The target is a putative restriction endonuclease domain-containing protein.

Target sequence: MPVRVVDERKEPIAGPYVVRMGGWTLERYLAEAPEDQIWEFVRGEVVMHSPATAEHQDVVIFLLRLLAGYCEARGWGKVLAGPAALQVLPDVVREPDLFVLPPEEISRARGVPLTVRPVLVVEVASPATRGMDLGEKALEYREAGIPEYWVVDRERQEVVVQRVRGESVEVTRVREGRLVSEAVPGFWLAVEWLFQEPLPPAEPCLRRILGSGEEIGGRLDEA

Starting binder sequence: MKRYVINLFLPAAGDPTSPIAISLTIDADDDEVEIDVEVDLPPGRKSVEIEMPDGTTIRLRRRRR

Backbone model:
């Protein structure tokens, strides 16, 4: 049974919204989650999200084209995008916007939920999700040992980057210039790309990422 | 008893670029729960209703003046 958010005429209400429902088990969640809604499971609660907007999807697709294109060109890793259920902890199942698997995890990327161990998780924030993205999700991904976590916030024009460093965690906010991934070797992007309206074409951006590795080195003086 | 946490992010009346967040924690014994809210609902709407998988309905209404 899906969750419905409607007005007095039974017409859908536009998002964003989040509904949490207690009294669930993991087994019930896996058996009952509707195919046409975004449901996550967090320690006995189901978390249902409003449908993604086209604007949100544009950002996810832009990042997907960069990350997946990079991984394919380098023969390293695999990128998955939501809706893909990832078991983050034994009692937590999330559907990240994007996550990157290192090569050793690719053969295990099967079934629902996925039990793979990504090296990078990316969430694109909305006003309804920002608190969760920076709060409980950040803690869950850290507890799971995910090395690098990005929260892309176009409204605040920043990317919040969480990196696990041994027993500590570093959190930085990147508002300009290159964001270099430590988890995806050699991958970077200019955070300004994420804040443009409209987003830039992905292919030229990817070429700059690929050309910067050896010969071009990410020289910004080449415009 | 069932516990629900509801976060709605609604366009404000008069300024849809400044949305208003409604956050509720509800412990429900009945199949229907009505809550009067002090904030304006989306233009042209009198209520927001959340229909849960177990048949429970939670209805938010703008308090009339």
């Amino acid at each position: 049974m899906p969750v419905r958010v409607v007005d007095e005429r039974k017409e859908p209400i536009a998002g964003p919204y989040v509904v949490r429902m207690g009294g669930w088990t993991l087994e019930r969640y896996l058996a009952e989650a509707p195919e046409d809604q975004i449901w996550e499971f967090v320690r006995g609660e189901v978390v249902m999200h409003s449908p993604a907007t086209a604007e949100h999807q544009d950002v996810v697709i832009f990042l997907l084209r960069l990350l997946a294109g990079y991984c394919e060109a380098r023969g390293w890793g695999k990128v998955l995008a939501g809706p893909a259920a990832l078991q983050v902890l034994p009692d937590v199942v999330r559907e990240p916007d994007l996550f990157v698997l290192p090569p050793e995890e690719i053969s295990r990327a099967r079934g629902v939920p996925l039990t793979v161990r990504p090296v990078l998780v990316v969430e694109v924030a909305s006003p309804a999700t920002r608190g969760m993205d920076l709060g409980e999700k950040a803690l869950e991904y850290r507890e799971a040992g995910i090395p690098e976590y990005w929260v892309v916030d176009r409204e605040r024009q920043e990317v919040v980057v969480q990196r696990v460093r041994g027993e500590s965690v570093e959190v930085t906010r990147v508002r300009e210039g290159r964001l270099v991934s430590e988890a995806v070797p050699g991958f970077w992007l200019a955070v300004e790309w994420l804040f443009q309206e409209p987003l830039p074409p992905a292919e030229p951006c990817l070429r700059r990422i690929l050309g910067s590795g050896e010969e071009i080195g990410g020289r910004l003086d080449e415009a | 008893m069932k516990r629900y946490v509801i976060n709605l992010f609604l366009p404000a009346a008069g300024d849809p670029t400044s949305p208003i967040a409604i956050s509720l924690t509800i412990d429900a014994d009945d199949d229907e729960v009505e809550i009067d809210v002090e904030v304006d609902l989306p233009p042209g709407r009198k209520s927001v209703e959340i229909e849960m998988p177990d048949g429970t309905t939670i209805r938010l209404r703008r308090r009339r003046r």

Every structure and change in binding described here is a computed prediction, not a measurement.

## Variant 1

Could Y4D/N7Y/E51Q cost the starting binder, our first template, some of its grip?

Result: No, the predicted grip stays about the same, and the template is kept. Binder position 4 stops packing against target M21, and Q51 loses the salt bridge to target K10 while keeping its backbone hydrogen bond to target R4. Binder Y7 trades a backbone bond to target V18 for hydrogen bonding and packing with target R20, which may offset the losses.

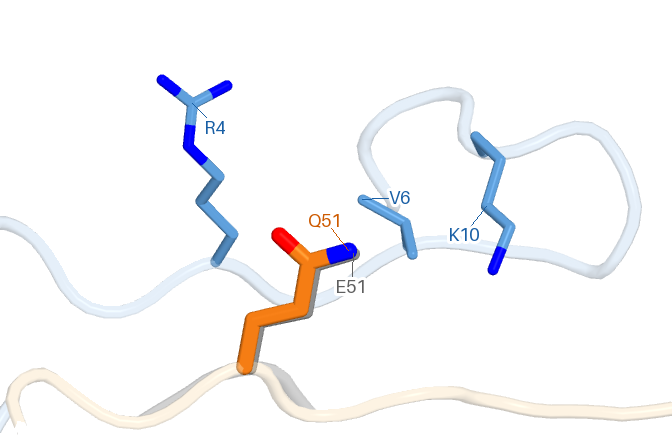
Binder edit E51Q, with the old side chain gray, the new one orange, and target R4, V6 and K10 blue. Each close-up shows one of several predicted models, with close polar atoms joined by dashes; the description keeps to bonds found in a majority of the models.

## Variant 2

Is P19I/I50V bad news for binding?

Result: No, predicted binding rises, and this becomes the template. Binder P19 has no stable target contact, whereas I19, in strand 2, rests against target P127 and A128. The smaller binder V50 leaves target V5 and only grazes target V3 and R4. The new nonpolar contact at 19 is a plausible cause, though neither edit is tested alone.

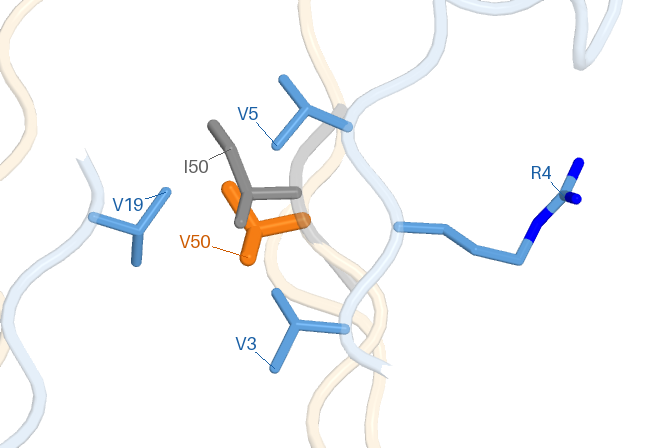
Binder edit I50V beside target V3, R4, V5 and V19.

## Variant 3

True or false: compared with the template, N7D/V50F changes binding very little.

Result: False; modelled binding improves, and both edits are carried forward. In binder strand 4, F50 reaches target V5, Y17 and V19, a hydrophobic patch that probably suits a ring better than a short valine. The pose also shifts: the backbone bond from binder position 7 moves from target R20 to V18, and that from binder V5 moves from target G22 to R20. Either change could contribute.

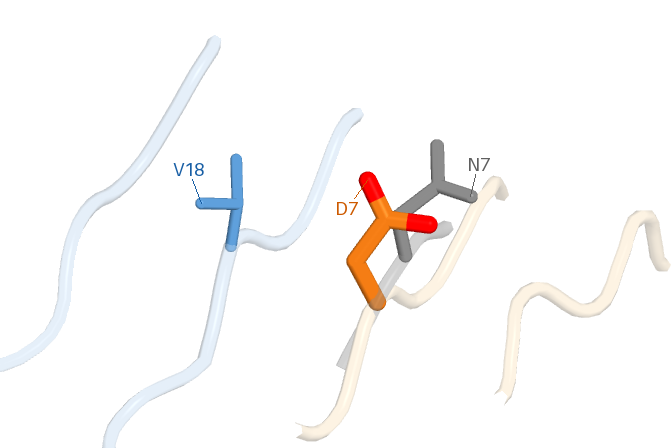
Binder edit N7D near target V18, with the old binder laid onto the new pose.

## Variant 4

Does the I6E/E51L variant hold the target more tightly?

Result: Seemingly not; its computed grip loosens greatly, and the template stands. In the template, binder I6 brushes target V18, while binder E51 pairs with the backbone of target R4 and forms a salt bridge with target K10. The variant cannot be placed reliably, so a penalty for putting charge near V18 is only a guess.

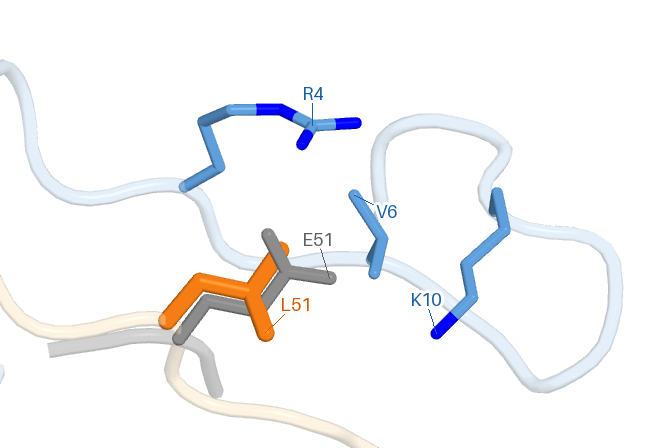
Binder edit E51L with target R4, V6 and K10.

## Variant 5

Does V5T/E51H push affinity up or down?

Result: Neither, according to the prediction, so the template is unchanged. Binder T5, branched like valine, keeps the backbone bond and packing with target R20. Binder H51 does the same with target R4 but gives up the salt bridge to target K10, which again looks dispensable.

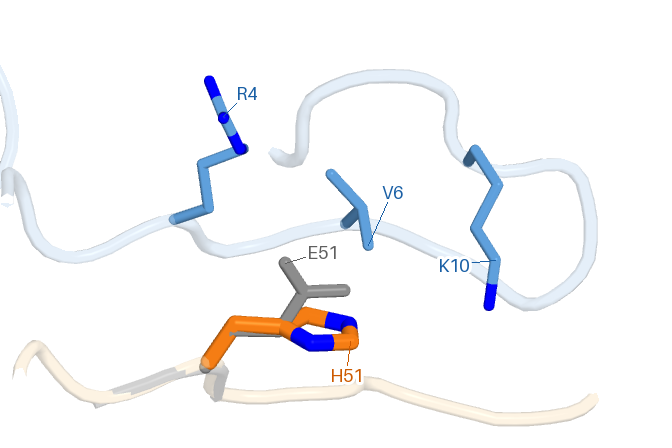
Binder edit E51H with target R4, V6 and K10.

## Variant 6

Following D7L/P53D, how does the binder compare with the template?

Result: It is predicted to bind far worse and is dropped. Binder P53, in a loop, nestles against target M1, V3, M21 and W39. Aspartate retains only M1 and sits near the like charge of target E32. Since binder L7 keeps the backbone bond to target V18, lost packing and repulsion at 53 seem the likelier causes.

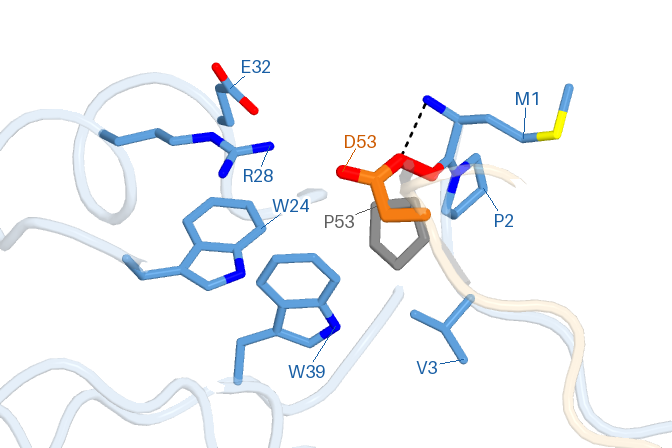
Binder edit P53D among target residues including M1, V3, E32 and W39.

## Variant 7

Could F9E/R45V/E51F weaken the binder's hold?

Result: Yes, the modelled hold weakens sharply, so the template stays. The edits remove binder F9's ring, which lies against target P16, P127 and A128, and the charges that link binder R45 to target D7 and binder E51 to target K10. No dependable pose emerges. Replacing a packed ring with a carboxylate may be costly, but the three effects cannot be separated.

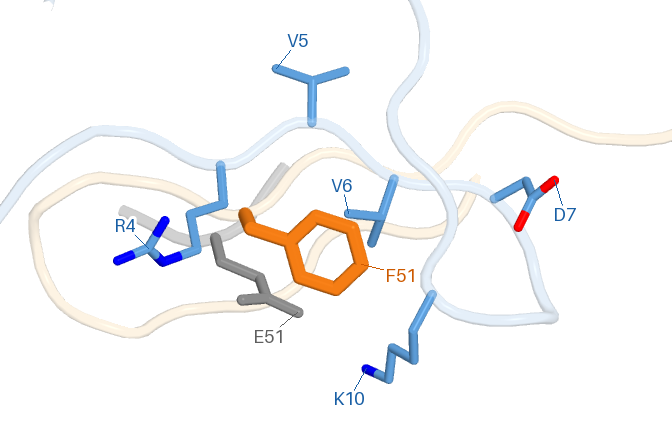
Binder edit E51F near target R4, V6 and K10, with the variant laid onto the earlier design's pose.

## Variant 8

Does V5T/E51V spell trouble for binding?

Result: No, the predicted effect is neutral, and the edits are not adopted. Binder T5 and V51 preserve the backbone bonds and packing with target R20 and R4, respectively. Valine joins glutamine and histidine as tolerated at 51, suggesting that strand pairing matters more there than charge.

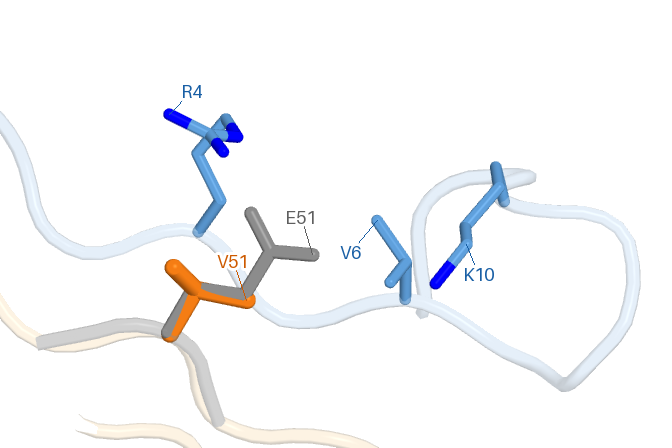
Binder edit E51V with target R4, V6 and K10.

## Variant 9

True or false: D7A/S47R leaves binding close to the template's.

Result: True, as modelled, and the template remains. Binder A7 still bonds to target V18 through its backbone, which needs no carboxylate. Binder R47 keeps its own backbone bond to target E8 and replaces serine's additional hydrogen bond with packing on that residue, apparently an even trade.

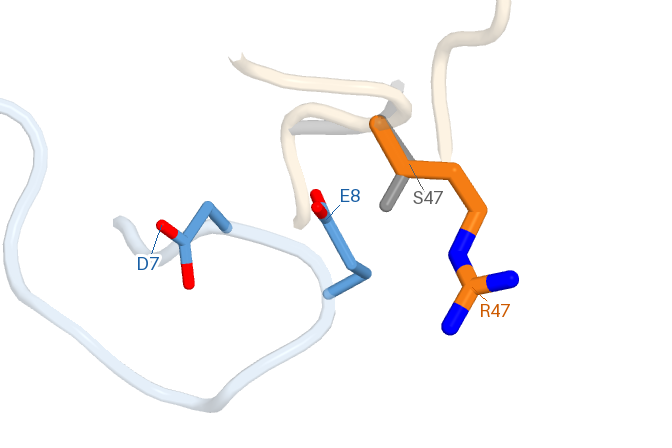
Binder edit S47R beside target D7 and E8.

## Variant 10

Does the V5T/I22V/V33D variant grip the target more firmly?

Result: Seemingly yes; predicted binding improves, making this the template. Binder T5 keeps the same contacts with target R20, and binder positions 22 and 33 have no lasting target contact before or after. Elsewhere, binder L8, P53 and D54 gain packing with target Y17, M48 and M21, respectively. Binder R45 loses some packing but escapes the like charge of target R9. The edited residues' own contacts do not explain the gain, which may be indirect.

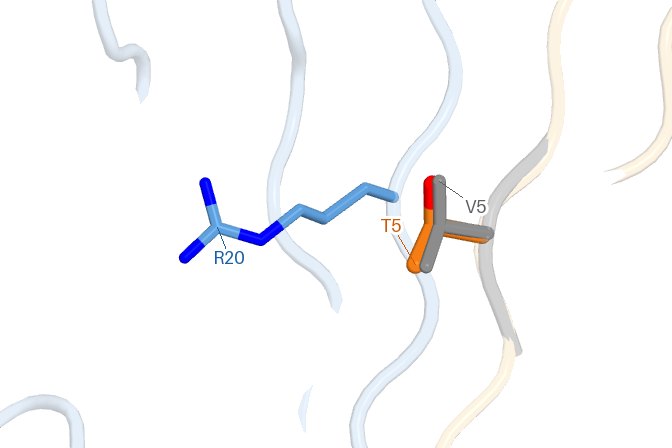
Binder edit V5T beside target R20.

## Variant 11

Which way, if either, does D7W/D54V move affinity?

Result: Far down in the prediction, so both edits are discarded. Binder position 7 retains its backbone bond to target V18, and binder loop position 54 still lies against target M21. Two aspartates give way to hydrophobic residues, but the contacts do not reveal why that hurts.

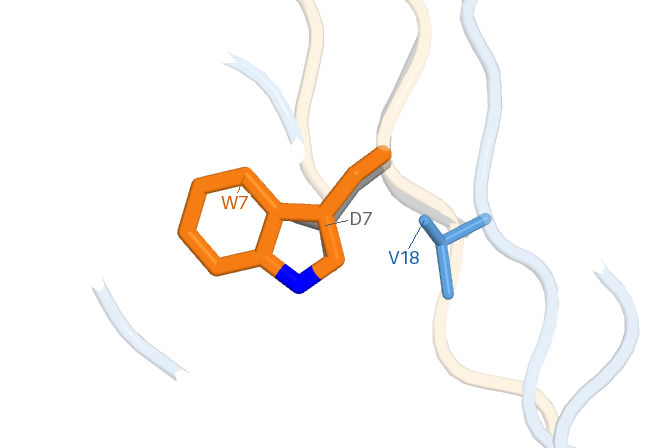
Binder edit D7W beside target V18.

## Variant 12

After R45Q/P53M, how does binding compare with the template's?

Result: It is computed to be far worse, and the template is retained. Uncharged binder Q45 loses the salt bridge to target D7. Binder M53 keeps target W39 but exchanges target M1, M21 and M48 for W24 and E32. Proline's compact, rigid ring may fit here better than a flexible chain, although the lost salt bridge could also be responsible.

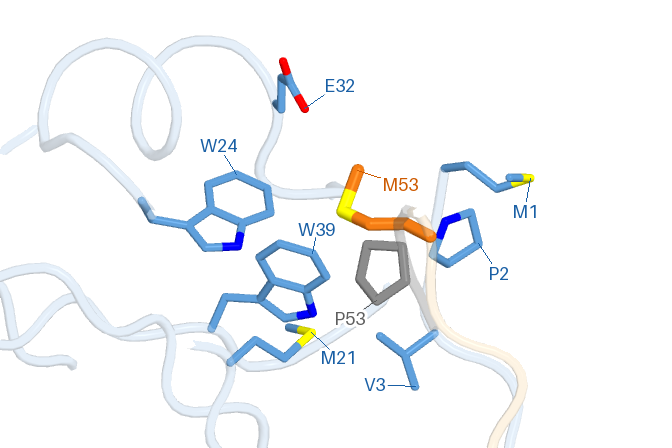
Binder edit P53M among target residues including M1, M21, W24, E32 and W39.

## Variant 13

Could D7N/R45K cost the binder some grip?

Result: No, the expected grip is much as before, and the template stays. Binder N7 maintains the backbone bond to target V18. Binder K45 preserves the salt bridge to target D7 and adds contact with target I13, suggesting that either positive side chain serves.

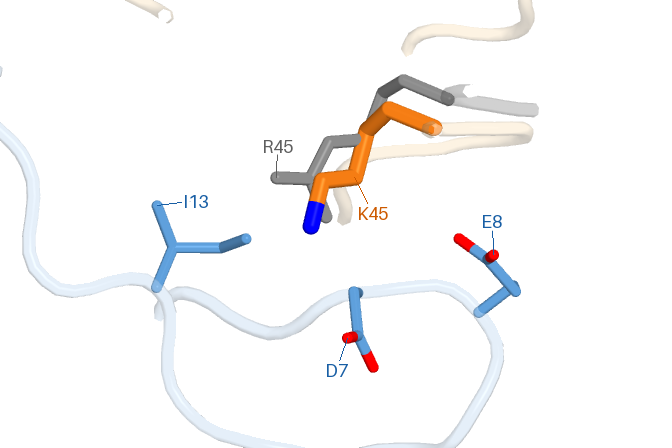
Binder edit R45K with target D7, E8 and I13.

## Variant 14

Is T5E/F50Y bad news for affinity?

Result: Yes, predicted affinity suffers badly, and neither edit is kept. Binder E5 adds a salt bridge to its existing contacts with target R20 but sits near negatively charged target E45. Binder Y50 touches target V5 and V19 as phenylalanine does, while bringing a hydroxyl to a nonpolar patch. Repulsion, the cost of burying that hydroxyl, or both may outweigh the new bridge.

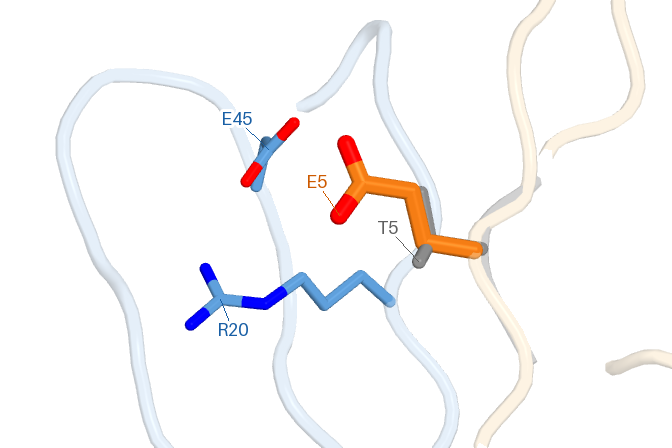
Binder edit T5E with target R20 and E45.

## Variant 15

True or false: D7M/V48S/D54S makes little difference to binding.

Result: False; modelled binding deteriorates greatly, and the template stands. In the template, binder D7 pairs with the backbone of target V18, while binder V48 and D54 rest against target I13 and M21. Small, polar serines might weaken that packing, but the variant's placement is too uncertain to tell.

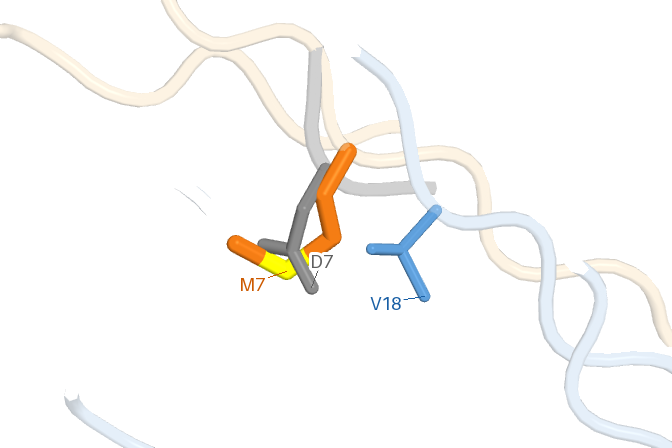
Binder edit D7M with target V18.

## What the predictions favor

The best design is variant 10, which carries V5T/N7D/P19I/I22V/V33D/I50F relative to the start. It has a confidently modelled interface and is predicted to bind far better than the starting binder.

Final binder sequence: MKRYTIDLFLPAAGDPTSIIAVSLTIDADDDEDEIDVEVDLPPGRKSVEFEMPDGTTIRLRRRRR

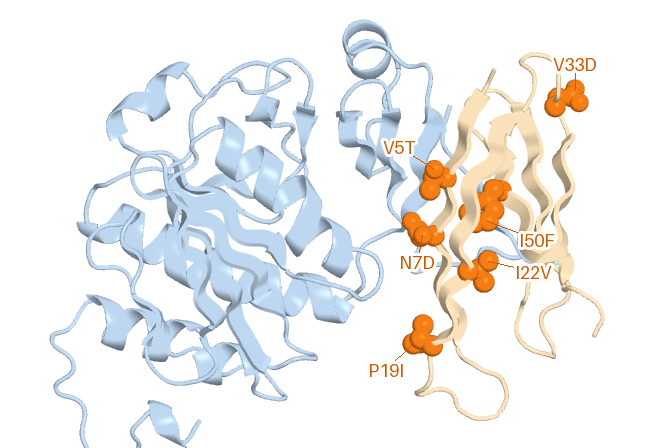
The final complex, with the target pale blue, the binder pale orange, and side chains that differ from the start as orange spheres.

The predictions favor a binder that pairs two strands with the target's backbone: binder positions 3, 5, 7 and 9 with target G22, R20, V18 and P16, and binder positions 49 and 51 with target V6 and R4. Some of these side chains can vary: valine or threonine at 5, aspartate, asparagine or alanine at 7, and glutamate, glutamine, histidine or valine at 51.

Around that pairing, the favored binders have phenylalanine at 50 against target V5 and V19, proline at 53 against target methionines and W39, and arginine or lysine at 45 facing target D7. They also keep binder F9, I19, V48 and D54.

The predictions disfavor binders with acidic residues at 5, 6, 9 or 53, tyrosine at 50, methionine at 53, an uncharged residue at 45, or replacements for V48 and D54. Each warning comes from combined edits, so individual blame remains an inference.